# Fitting a minibinder to the loops and leucines of NlpE

This site on the copper resistance protein NlpE from Eikenella posed a mixed chemical problem. Greasy side chains lay among acidic residues and loops with exposed backbone, so a binder had to cover nonpolar surface without stranding polar groups. Every structure and outcome described here came from a prediction model, not from measurement.

Target: MQTRSALPLILLLAACTPQDNTAPASVPAAASSTAASQPPAAPAASAASTSARPAAQWSGRYYGVLPCASCEGIETTLVLKEDGSYQLTETYKQRQPFTEETAGRFTWRKPQEVLQLDKAGGERLYQIGHGQIWALDADGKQVEGELANLYILKQTASQP

Starting 68-residue minibinder: NLSPEERKRKILSLFKEDLGFSELLMRVSSKILDKYVGESLEVVKKEFRKVFIYDFKGIEEILEKVYQ

Co-folded model of the target and the binder:
Amino acid sequence: MQTRSALPLILLLAACTPQDNTAPASVPAAASSTAASQPPAAPAASAASTSARPAAQWSGRYYGVLPCASCEGIETTLVLKEDGSYQLTETYKQRQPFTEETAGRFTWRKPQEVLQLDKAGGERLYQIGHGQIWALDADGKQVEGELANLYILKQTASQP
Amino acid sequence: NLSPEERKRKILSLFKEDLGFSELLMRVSSKILDKYVGESLEVVKKEFRKVFIYDFKGIEEILEKVYQ
């Protein structure tokens, strides 16, 4: 009974609505030329991503067995794709194993260093490392102590 | 009323029998219980959340039962 899965994310579809406001057809009152010069909205694109860092450094498949408070462990596979989507597969190791699959999108909380899954993924945080990622707590901190290594997912095979 | 040591043993016994904790998780849990032995239930629950960062409902239920 996996809960709130579908909290109706209806607002998603409207997210891009233009808050309008664009193109207003305004009419000047005076007879002056209607220099209706709309400022070109270019180059809004602050482009910026100068980080030429190849997505292959962080995209790919990651695997680990995470601690579970009510089972023997959670076999976890997280696939991060270059387009910002993810697939998460969790198998709860117990007498009657249970597998849950989730897909969604992630965002960068710190560019290419910390990402956050959407609500379908529980808004979980992960820190990108070299060949591995860390599952982070809700404050974005790595777990310390003897269980710290269990919150590491190792990159398995890179997919071209 | 359980002494702190009896409380710890009861909690660990339930972690093993009801939750199936491995020896590693048992050892980590024991260390948390020792380190925060004089603290309130809410402090102990918070410290377990720092180590079990996902849903820890089974742990929480056992702690609540035994700390009563």

Each round was compared with the reference, the best design up to that point. Residues belong to the binder unless assigned to the target.

## Round 1: I53→M

I53→M yielded a looser predicted binder and was dropped. From its loop, I53 had touched target A135, L136, D137, V143 and Y151, and its backbone had hydrogen-bonded to that tyrosine. The variant could not be placed reliably; flexible methionine may have filled this space less well than compact, branched isoleucine.

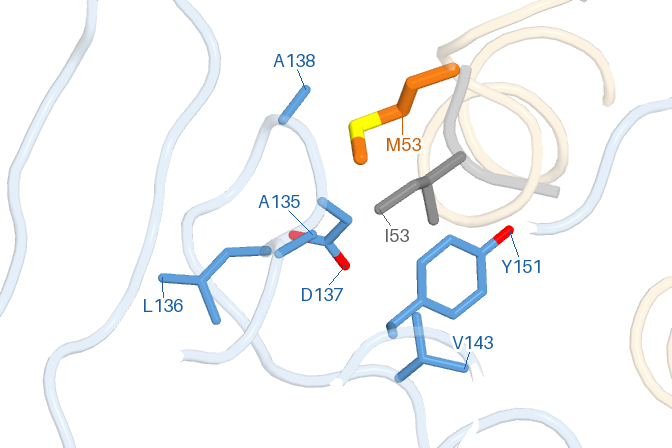
I53→M near target A135, L136, D137, V143 and Y151, with the old side chain gray, the new one orange and target residues blue. In every panel, a dashed line is a polar contact in that particular model; the text counts only contacts that most of the models share.

## Round 2: I53→R

For the binder carrying I53→R, predicted association was strongly disfavored, and the reference stood. Again no dependable pose emerged. Although target D137 offered an opposite charge, a long, charged side chain probably suited the otherwise nonpolar surroundings poorly.

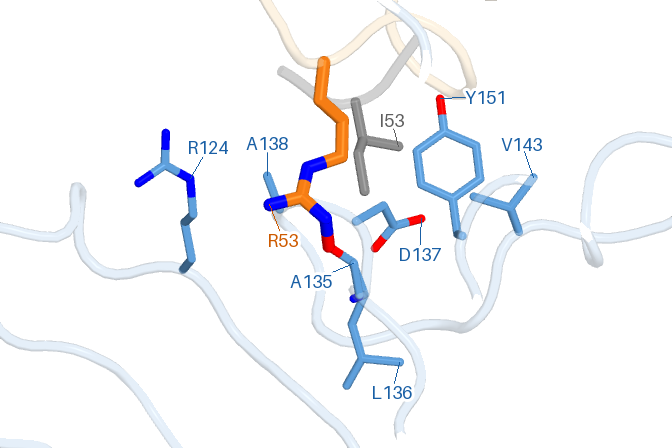
I53→R near target A135, L136, D137, V143 and Y151.

## Round 3: V51→K and Y54→V

Taken together, V51→K and Y54→V appeared to favor binding in the model, and became part of the reference. K51, in helix 3, traded valine's contact with target L147 for a hydrogen bond to the backbone of target E144, keeping its own backbone bond to target Y151. The smaller V54 touched target I74 instead of L66 and R124.

Nearby, D55 gained contact with target C68 and A69, including a hydrogen bond, while L19 lost target S70. The loop may have settled closer, but neither swap could be credited alone.

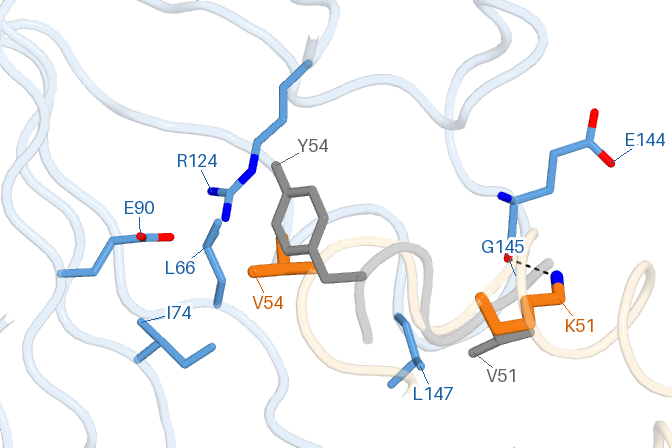
V51→K and Y54→V near target L66, I74, R124, E144 and L147.

## Round 4: G20→K and K65→R

With G20→K and K65→R, the modelled complex seemed more tightly bound, and both were carried forward. Neither loop position 20 nor position 65 in helix 4 touched the target steadily, before or after, and D55 lost its packing against target A69. The contacts did not explain the gain.

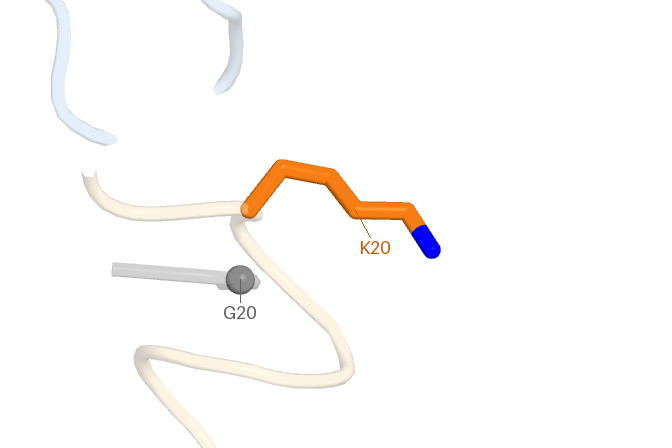
G20→K, with no target residue close enough to be drawn.

## Round 5: D55→Y

D55→Y yielded a much looser predicted binder and was discarded. D55 had rested against target C68 and hydrogen-bonded to target A69 and S70. The variant had no trustworthy placement, perhaps because a bulky ring could not fit so close to the target's backbone.

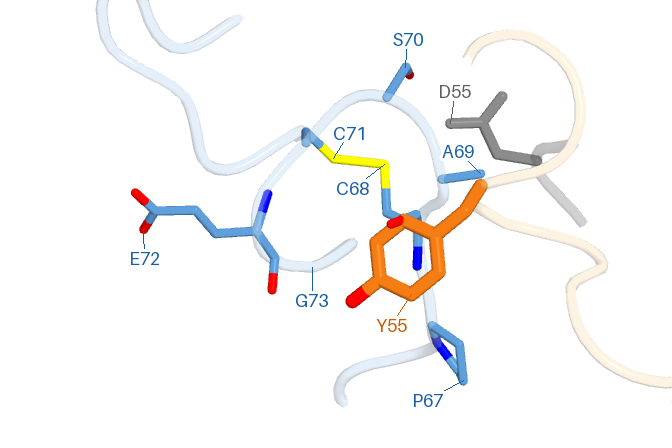
D55→Y laid onto the earlier design's pose, near target C68, A69 and S70.

## Round 6: V28→A and K51→Y

For the binder carrying V28→A and K51→Y, predicted association was heavily disfavored, so neither was kept. In helix 2, A28 still reached target L147 but lost E146. Y51 leaned on target V143 and gave up the hydrogen bond to target E144. F21 also lost target A69, and I53 lost target L136. Thinner packing, the missing bond or both could have been responsible.

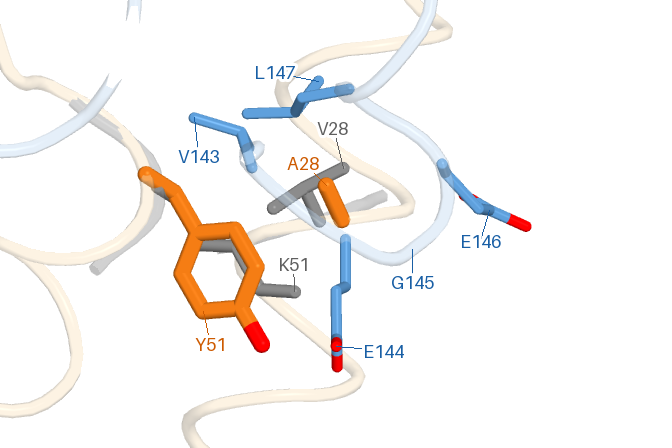
V28→A and K51→Y near target V143, E144, E146 and L147.

## Round 7: L25→D and I59→V

As a pair, L25→D and I59→V appeared strongly to disfavor modelled binding and were rejected. L25 in helix 2 had covered target L147, and I59 in helix 4 had met target A69. The new pose was too uncertain to interpret. Placing a carboxylate against leucine was plausibly costly, though shortening I59 may have contributed.

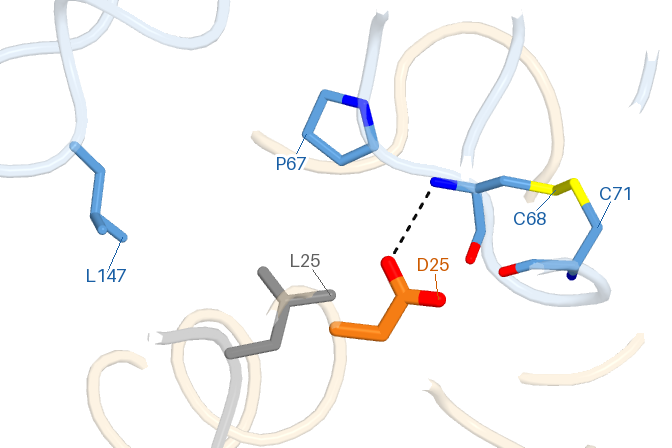
L25→D near target P67, C68, C71 and L147.

## Round 8: K51→R

With K51→R, the predicted complex seemed more loosely bound, and lysine stayed. Arginine kept the positive charge and the backbone bond to target Y151, but lay against target L147 instead of hydrogen-bonding to E144. D55 regained packing against target A69, to no net benefit. Charge alone was apparently insufficient; the geometry of lysine's tip may have mattered.

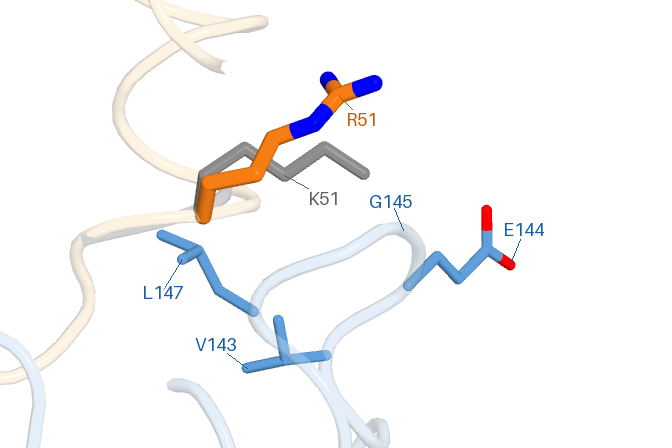
K51→R near target V143, E144, G145 and L147.

## Round 9: I53→L and D55→E

I53→L and D55→E yielded a far looser predicted binder, leaving the reference unchanged. No reliable pose remained to compare with the grip of I53 around target Y151 or the bonds of D55 to target A69 and S70. Both swaps preserved chemistry while altering branching or length, suggesting that at least one position was sensitive to shape.

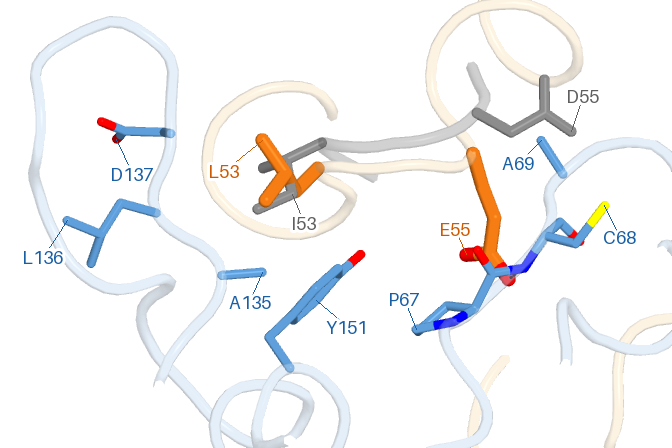
I53→L and D55→E near target C68, A69, L136, D137 and Y151.

## Round 10: F21→M

For the binder carrying F21→M, predicted association was favored, making it the reference. Both side chains touched target A69 from the loop before helix 2. L19 recovered target S70, while F52 lost target L147 and D55 lost its backbone-to-backbone bond with target A69. Pliable methionine may have fitted around the small alanine more easily than a rigid ring.

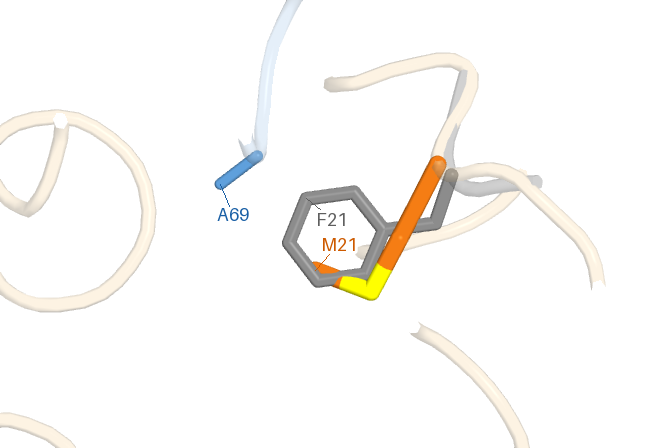
F21→M near target A69, with the old binder laid onto the new pose.

## Round 11: M21→F and K51→Q

Applied together, M21→F and K51→Q appeared to disfavor binding in the model and were set aside. F21 still touched target A69, and Q51 retained lysine's hydrogen bonds to target E144 and Y151. L19 lost target S70, while F52 regained target L147 and D55 packed against target A69. Undoing the previous swap could have explained the decline, so the effect of removing lysine's charge remained unclear.

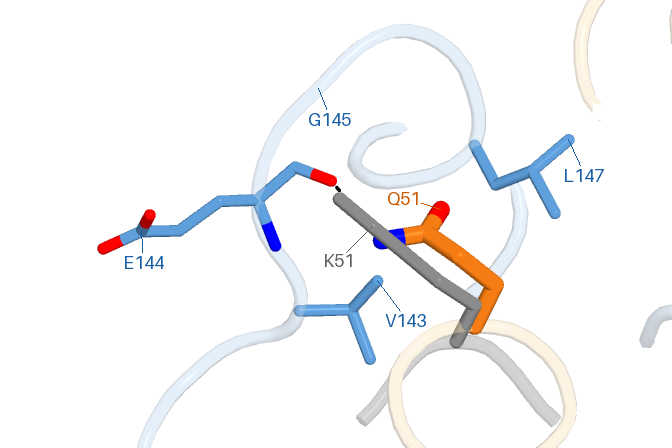
K51→Q near target V143, E144, G145 and L147.

## Round 12: D55→S and G58→P

With D55→S and G58→P, the modelled complex seemed more tightly bound, and both entered the reference. S55 stayed against target C68 but hydrogen-bonded to the backbone of target A69, whereas aspartate had bonded to target S70. P58 grazed that serine, glycine having made no steady contact, and V54 picked up target L66. A small hydroxyl may have suited this loop, or proline may have stiffened the start of helix 4.

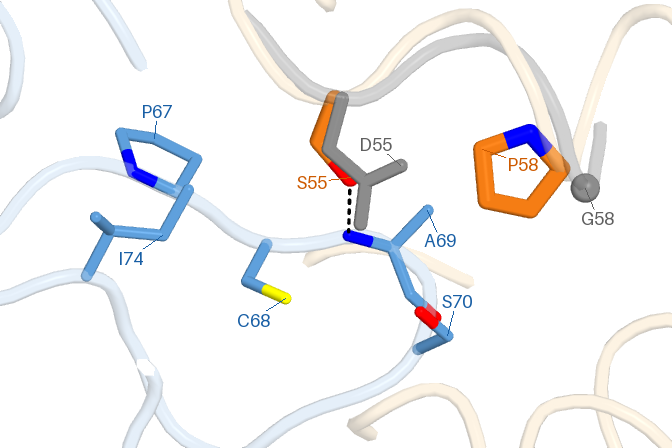
D55→S and G58→P near target C68, A69, S70 and I74.

## Round 13: V28→Y and K50→Y

V28→Y and K50→Y yielded a much looser predicted binder and were abandoned. V28 had nestled against target E146 and L147, whereas K50 in helix 3 had only brushed target D137 and V143. The variant could not be positioned with confidence. Crowding at position 28 was a plausible cause, but was not tested separately.

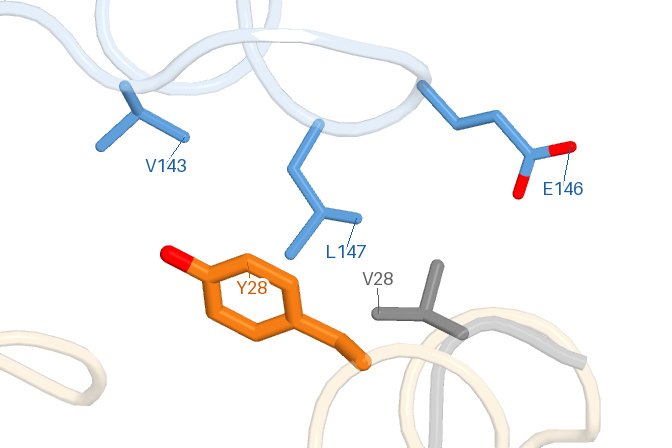
V28→Y near target V143, E146 and L147.

## Round 14: I53→V

For the binder carrying I53→V, predicted association was about on par with the reference, which was retained. Valine lost target V143 but kept L136, D137 and Y151, including the backbone bond. Like isoleucine, and unlike the other replacements tried here, valine branches at its beta carbon. That shape may have supported the backbone geometry needed to meet the target.

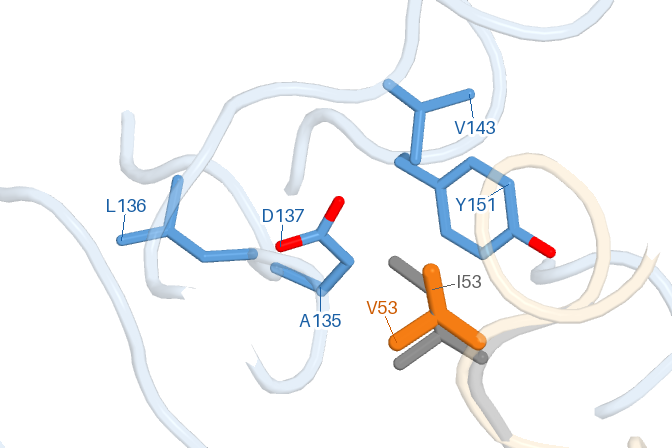
I53→V near target L136, D137, V143 and Y151.

## Round 15: L19→E and K50→L

In combination, L19→E and K50→L appeared markedly to disfavor modelled binding and were not adopted. In helix 1, E19 kept target S70 but lost A69. L50, like lysine, merely skimmed target D137 and V143. F52 also lost target A69, and V54 lost target L66. Reduced nonpolar cover may have hurt, as might making the binder more negative opposite an acidic site.

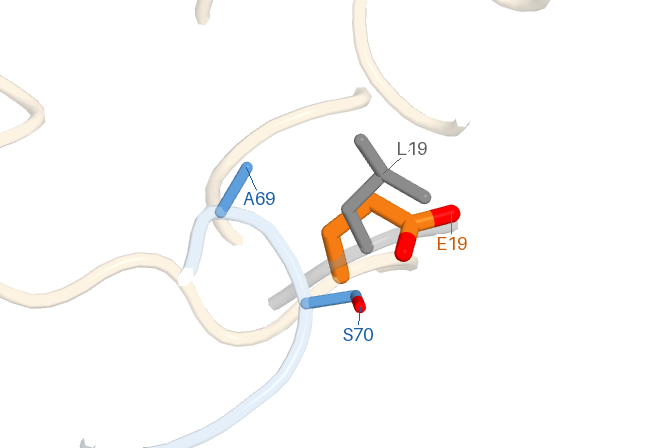
L19→E near target A69 and S70.

## Round 16: L25→V and V54→L

With L25→V and V54→L, the predicted complex seemed far more loosely bound, and the reference held. V25 lost target L147 and only grazed C68 and A69. L54 added target I74 to L66 and R124. F52, I53 and S55 gained contacts with target L147, A135 and A69 respectively, but L19 and F52 lost target A69. The additions apparently did not offset the losses, though the blame could not be divided between the swaps.

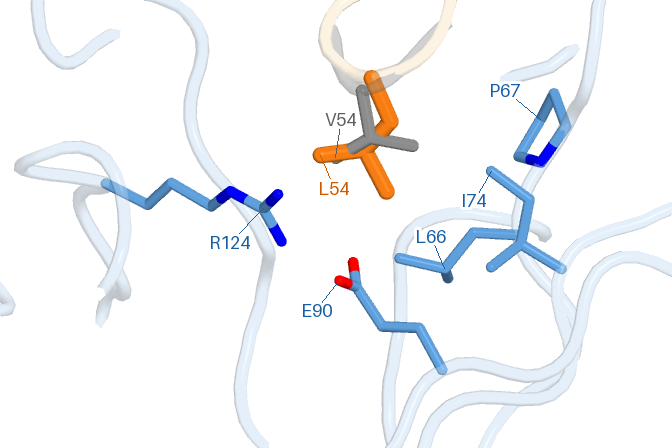
V54→L near target L66, I74 and R124.

## The final design

The best design came from round 12 and carried G20→K, F21→M, V51→K, Y54→V, D55→S, G58→P and K65→R. It was predicted to bind far better than the start, with a confidently modelled interface.

Final sequence: NLSPEERKRKILSLFKEDLKMSELLMRVSSKILDKYVGESLEVVKKEFRKKFIVSFKPIEEILERVYQ

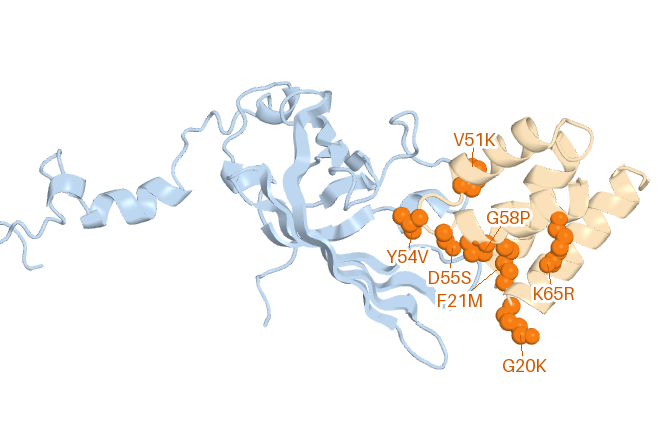
The final complex, with the target pale blue, the binder pale orange and side chains that differ from the start as orange spheres.

## What the predictions favored

The predictions favored nonpolar cover on two target patches: L24, L25 and V28 over target L147, and L19, M21, F52 and I59 around target A69. R27 and K31 formed salt bridges with target E146, although neither was varied.

Between the patches, the preferred arrangement had lysine at 51 reaching the backbone of target E144, and beta-branched isoleucine or valine at 53, with both backbones bonded to target Y151. Compact V54 and small, polar S55, accompanied by P58, completed the fit, though each arrived in a paired swap.

The clearest things to avoid were methionine or arginine at 53, arginine at 51 and tyrosine at 55. Paired swaps also cautioned against acids at 19 or 25, shortening L25 and resizing V28.